# Substitutions in a nanobody against a PqqD family protein

A leucine in one loop of the target lay where the starting nanobody's CDR1, CDR2, CDR3 and framework converged. That target was a PqqD family protein from Clostridiales bacterium, and the sequence used may be a single domain of it.

Target: MKIKNGFILSRVGDDMVAVATGELSGEFSNLIVLNSVGTFLWEKLSAEGGADAESLASAVLEEYEIDEKTARADISVFLDRLSAAGILEN

Starting nanobody: QVQLQESGGGLVQAGGSLRLSCAGSGRISDFLIMAWFRQAPGKEREFVSSINIRTLSTVYRDSVKGRFTIARDNAANAVYLQMNSLKPEDTAVYYCAAIRPGDRSFYWGQGTQVTVSS

Backbone model:
Amino acid sequence: MKIKNGFILSRVGDDMVAVATGELSGEFSNLIVLNSVGTFLWEKLSAEGGADAESLASAVLEEYEIDEKTARADISVFLDRLSAAGILEN
Amino acid sequence: QVQLQESGGGLVQAGGSLRLSCAGSGRISDFLIMAWFRQAPGKEREFVSSINIRTLSTVYRDSVKGRFTIARDNAANAVYLQMNSLKPEDTAVYYCAAIRPGDRSFYWGQGTQVTVSS
């Protein structure tokens, strides 16, 4: 899974704001606000090669003090939201 | 260079209303998104609301939904934030931000103080 090209990120405090630019802006008109964990996931999904749910879970558990069950649930919700919005490509 | 100027801040009692305005040095039709952020003392800057300039689609922070309204004012070449039912926790410096289609980061205004007394 990988986030489509054409989003920019701007850091605001502990949060990040994602905005679609260029041709992609015709499909995604709304500003997306990411908390620190959402930013971490977004950056992994934006990297070359993208990421899958297992690699995201491993990365979150290494970086954050969070139990595995909660981490996997939060990742699943995040990926479902991005997939439903059409932001991800496989 | 893009310059943004906020206005309309001030002191208001809880339950009151204020309208913030943000004007740019150029036409706001050149922007993709304009937004409001705020920063309370000792806290990080946080998102409040945004509007897509072309589609007029809006986004709100949950804590302000139903109380705040962001809108484009073509006659004034500005974006405003109508803030109703203000609470002491809304006290902050409010910043206007904007981004153009080709930009890689937001432009920021200098901020306007909003103080809500109990």

Nothing was tested at the bench: all structures and all changes in binding were computed. Residues are numbered sequentially along each chain, not by an antibody scheme.

The leucine, target L31, met binder I33, F47, S50 and F106. Target strand residues I8, V12, V17, V19 and V33 extended this greasy surface, while the target's polar S29 and N30 faced CDR2. Each trial altered the incumbent, meaning the best design up to that point.

## Trial 1: P101V and F106Y

Together, P101V and F106Y were predicted to be very harmful. In CDR3, P101 had only grazed target T21 and G22, whereas F106 had rested against S10, V17, V19 and L31. The variant could not be placed reliably on the target. A tyrosine hydroxyl may be costly among such greasy neighbours, but losing proline could also have loosened the loop.

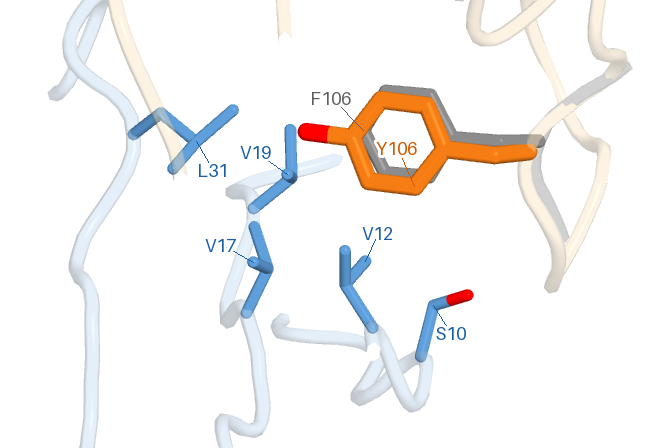
F106Y beside target S10, V12, V17, V19 and L31, with the old side chain gray, the new one orange and target residues blue. The close-ups each come from a single predicted structure, whose polar contacts are dashed; the text goes by what most predictions agree on, which may be fewer bonds.

## Trial 2: N52D and R54T

The CDR2 substitutions N52D and R54T gave a poorer predicted binder. N52 had lain against target S29 and hydrogen-bonded to its backbone, while R54 had brushed G26. No trustworthy complex emerged. Aspartate lacks asparagine's hydrogen-bond donor, which may have mattered, although the pair also made the loop more negative.

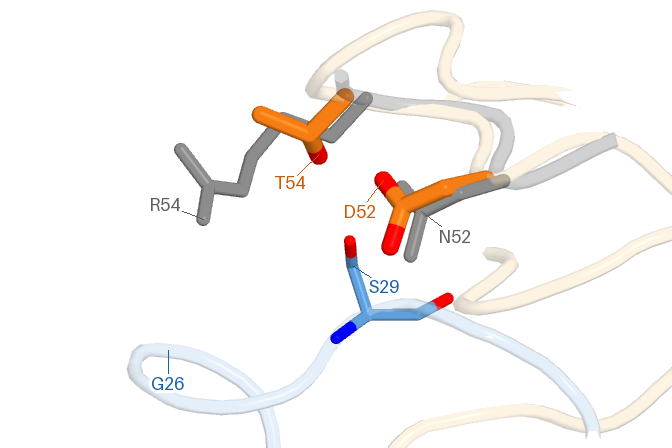
N52D and R54T with target G26 and S29.

## Trial 3: S50N and T58L

Combining S50N and T58L in CDR2 was predicted to impair binding severely. S50 had sat against target L31, and T58 had scarcely reached N30. The variant's position on the target was uncertain. A larger polar group may have fitted badly beside the leucine, but the two effects could not be separated.

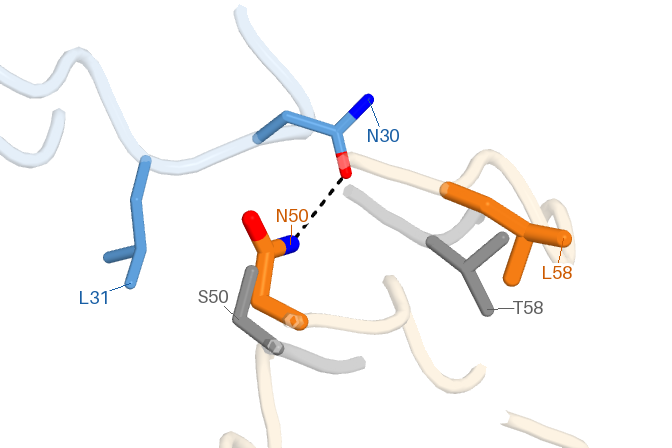
S50N and T58L with target N30 and L31.

## Trial 4: N52Y and V59T

N52Y with V59T, both in CDR2, was predicted to improve binding, and this variant became the incumbent. Y52 gave up asparagine's hydrogen bond to the target S29 backbone for one to the A20 backbone, and lay against V19, S29 and N30. V59 had simply leaned on target N30. T59, similar in shape but bearing a hydroxyl, hydrogen-bonded to N30 and the L31 backbone and also rested against L31.

Elsewhere, binder T55 gained a hydrogen bond to target S29, and binder L32 and E44 met target T21 and D14, respectively. Binder S57 lost its bond to N30, and F106 left V19. Tyrosine's reach and threonine's polarity both plausibly helped, but neither was tried alone.

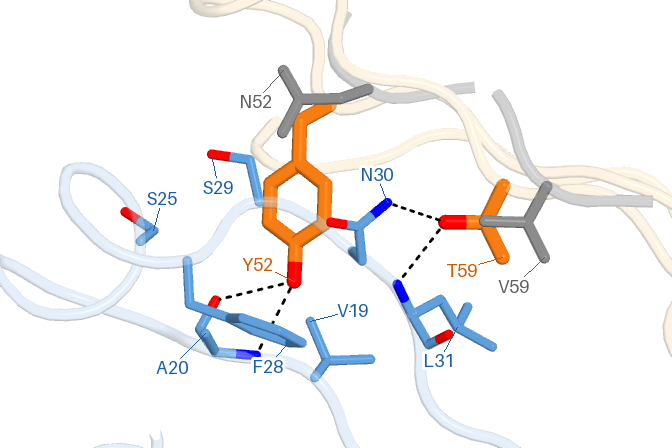
N52Y and V59T with target V19, A20, S25, F28, S29, N30 and L31.

## Trial 5: R104Q

R104Q was predicted to be harmless but no help, so the incumbent stayed. This CDR3 arginine had skimmed target I8 and L9, and glutamine did the same while also brushing S10. The positive charge apparently contributed little.

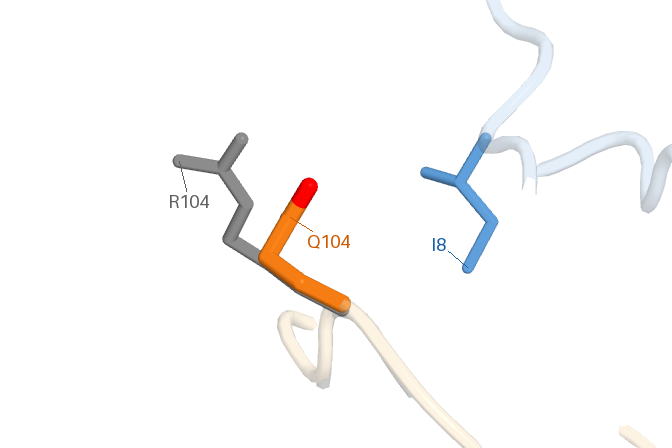
R104Q with target I8.

## Trial 6: L32I and T59S

A poorer predicted binder resulted from L32I and T59S. In CDR1, isoleucine kept leucine's contact with target T21. S59, however, lost threonine's hydrogen bonds and hardly reached N30 or L31. Binder Y52 gained a bond to the N30 backbone, but the T58 backbone lost its bond to N30, and I99 left target I8. Threonine's methyl may have held its hydroxyl in position, though L32I could share the blame.

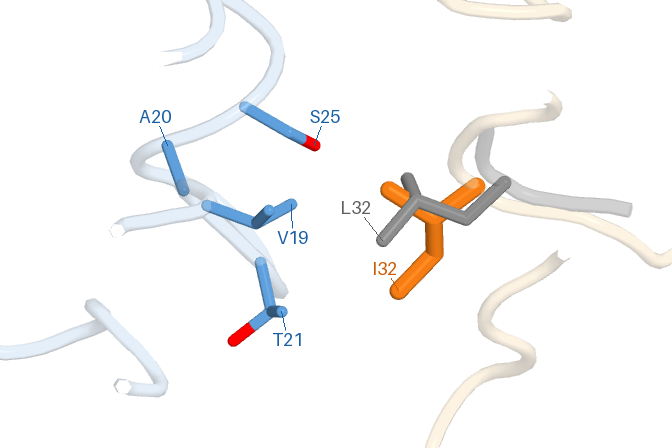
L32I with target V19, A20, T21 and S25.

## Trial 7: L32W and S105R

L32W and S105R were jointly predicted to be very harmful. L32 had rested on target T21, and S105 in CDR3 had just reached S10. Both replacements were much bulkier, so crowding was possible, but there was no dependable bound structure to show it.

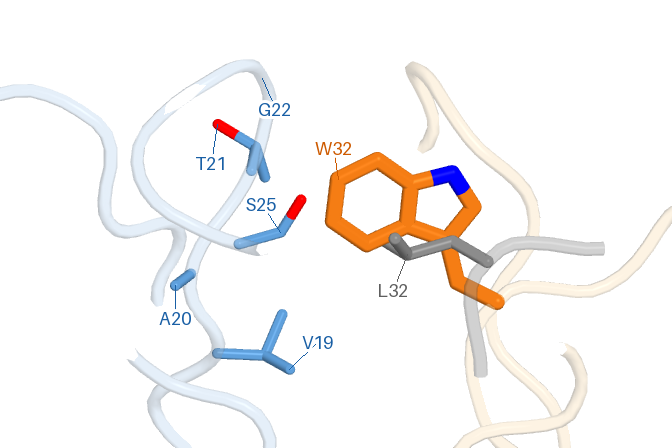
L32W with target V19, A20, T21, G22 and S25.

## Trial 8: D103L

On its own, D103L was predicted to impair binding greatly. This CDR3 aspartate had made only glancing contact with target I8, yet the variant could not be placed with confidence. The contacts did not explain the loss; aspartate may have supported the loop's shape.

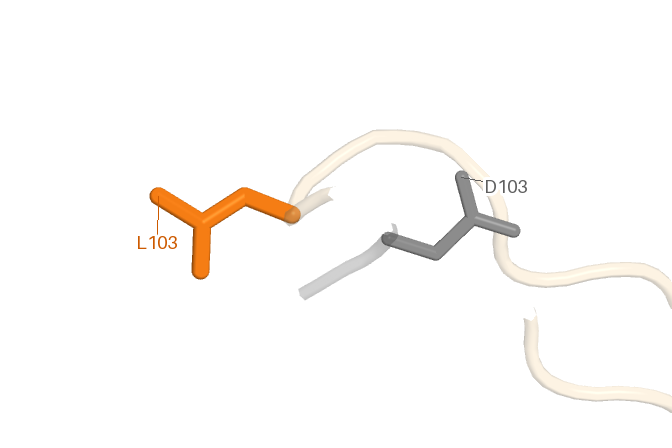
D103L, with the variant laid onto the earlier design's pose and no target residue near enough to draw.

## Trial 9: S50L

S50L made a far poorer predicted binder. Serine had fitted against target L31, and with leucine the complex became uncertain. Although a greasy partner might seem to suit L31, this result and the earlier variant containing S50N suggested too little room for a larger side chain.

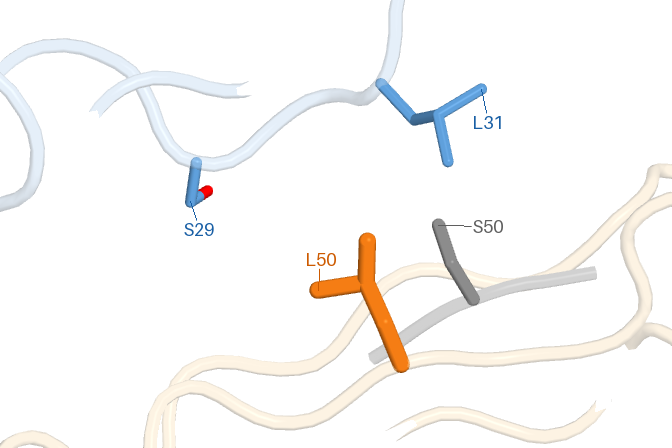
S50L with target S29 and L31.

## Trial 10: R104V

Predicted binding was essentially unchanged by R104V, and the incumbent was retained. Valine, like arginine, only skirted target I8 and L9. Charged, polar and greasy residues had now fared alike here, as expected at the rim of an interface.

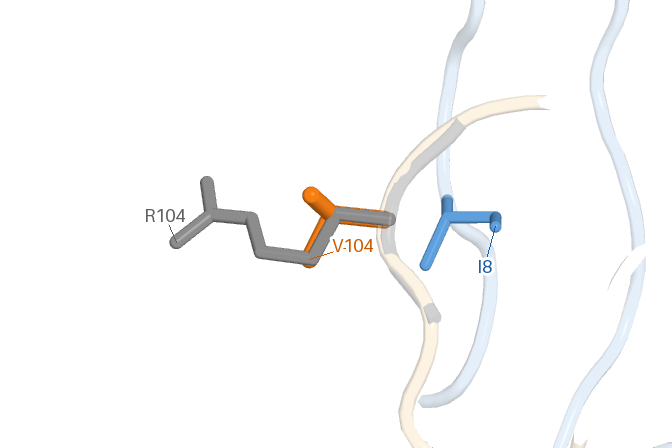
R104V with target I8.

## Trial 11: Y52H and T55S

The pairing of Y52H and T55S was predicted to be very harmful. Histidine kept contact with target S29 but lost V19, N30 and the hydrogen bond to the A20 backbone. S55 lost threonine's bond to S29 and hardly met it. Binder S57 switched its hydrogen bond from the S29 backbone to N30, F106 regained V19, and E44 left D14. Both new side chains were smaller, and together they probably loosened CDR2's hold on the target loop.

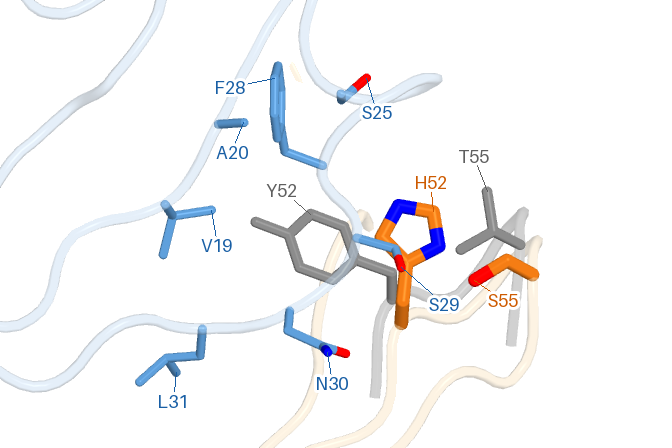
Y52H and T55S with target V19, A20, S25, F28, S29, N30 and L31.

## Trial 12: I99L and S105K

In CDR3, I99L plus S105K produced a much poorer predicted binder. Leucine still lay against target I8 and V19, and lysine, like serine, only grazed S10. The losses appeared elsewhere: binder E44 drew away from G13, T55 sat less closely against S29, and the T58 backbone lost its bond to N30. The whole binder may have shifted, but the local contacts did not reveal why.

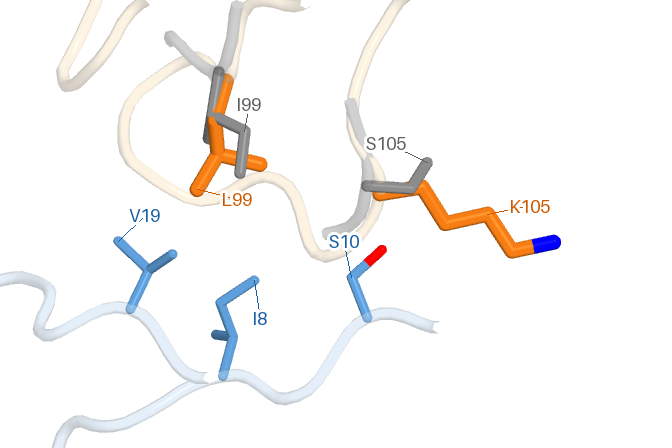
I99L and S105K with target I8, S10 and V19.

## Trial 13: S50G

S50G was predicted to impair binding sharply. Glycine left target L31 almost untouched, and although binder Y52 now met that leucine, T55 lost its hold on S29 and the T58 backbone its bond to N30. Since variants with larger residues had also suffered, serine seemed to fill a small space while steadying CDR2.

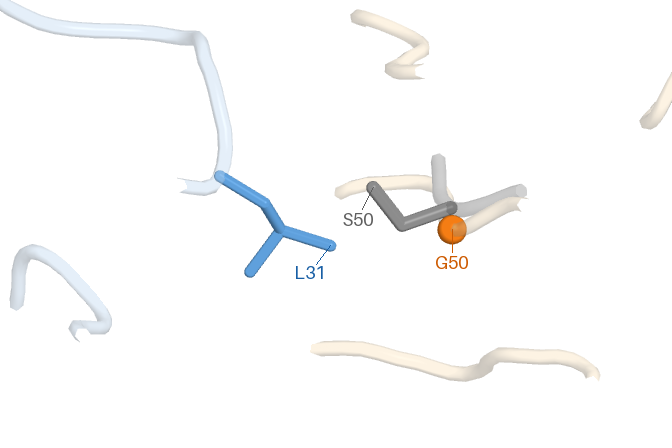
S50G with target L31.

## Trial 14: S57N

S57N was predicted to be helpful and was carried forward into a new incumbent. This CDR2 serine had hydrogen-bonded to the backbone of target S29. Asparagine stayed against S29 but bonded to its side chain, while binder Y52 lost contact with V19. The longer amide, able to donate and accept hydrogen bonds, may have been better placed to engage the target's hydroxyl.

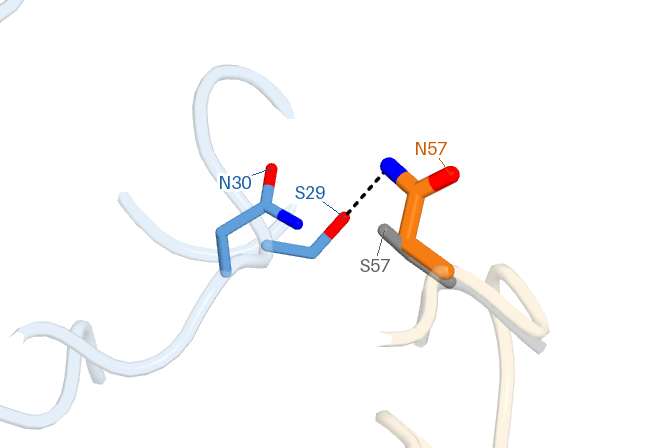
S57N with target S29 and N30.

## Trial 15: Y52N and I99V

Applying Y52N and I99V yielded a far poorer predicted binder. Y52 had hydrogen-bonded to the target A20 backbone and lain against S25, S29 and N30, while I99 had covered I8 and V19. No reliable bound arrangement was found. Both substitutions removed bulk, so the result fitted a role for tyrosine's reach without isolating it.

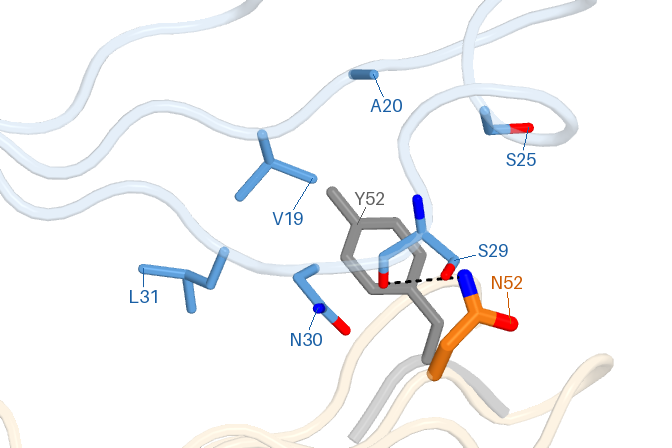
Y52N with target V19, A20, S25, S29, N30 and L31.

## Trial 16: N57L

N57L was predicted to be very harmful. Asparagine had nestled against target S29 and hydrogen-bonded to it, whereas the leucine variant had no well-defined place on the target. Leucine is similar in size but cannot form side-chain hydrogen bonds, suggesting that polarity, shared by serine and asparagine, mattered here.

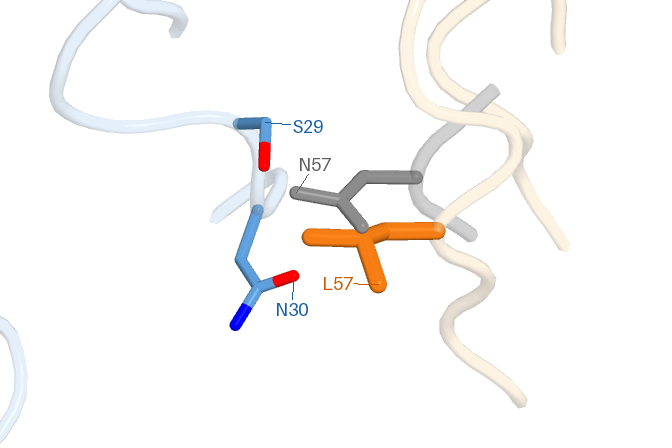
N57L with target S29 and N30.

## The resulting design

The best design came from trial 14 and carried N52Y, S57N and V59T. It was a far better predicted binder than the start, with a confidently modelled interface.

Final nanobody: QVQLQESGGGLVQAGGSLRLSCAGSGRISDFLIMAWFRQAPGKEREFVSSIYIRTLNTTYRDSVKGRFTIARDNAANAVYLQMNSLKPEDTAVYYCAAIRPGDRSFYWGQGTQVTVSS

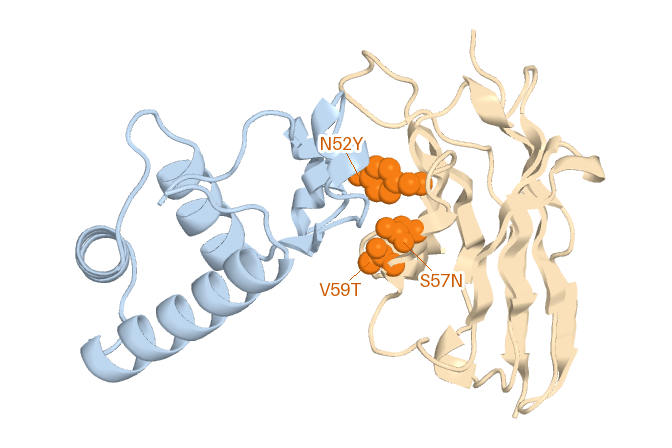
The final complex, with the target pale blue, the binder pale orange and side chains that differ from the start as orange spheres.

## What this target wants from a binder

The predictions favored greasy side chains over the target's strands and L31. Binder I33, F37, F47, I99, F106 and W108 supplied them, although none was varied alone. Beside L31, position 50 did best with serine, and both leucine and glycine were strongly disfavored.

Along the target's S29 to L31 loop, the predictions favored hydrogen-bonding partners: T55 and N57 for S29, and the T58 backbone and T59 for N30, with T59 also engaging the L31 backbone. Position 52 did best with tyrosine, which reached the A20 backbone. Of the retained substitutions, only S57N showed its predicted benefit in isolation.

Position 104 tolerated varied chemistry. The predictions argued against leucine at 57 or 103 and, less certainly because the substitutions came in pairs, against smaller residues at 52, 55 and 59 or long basic ones at 105.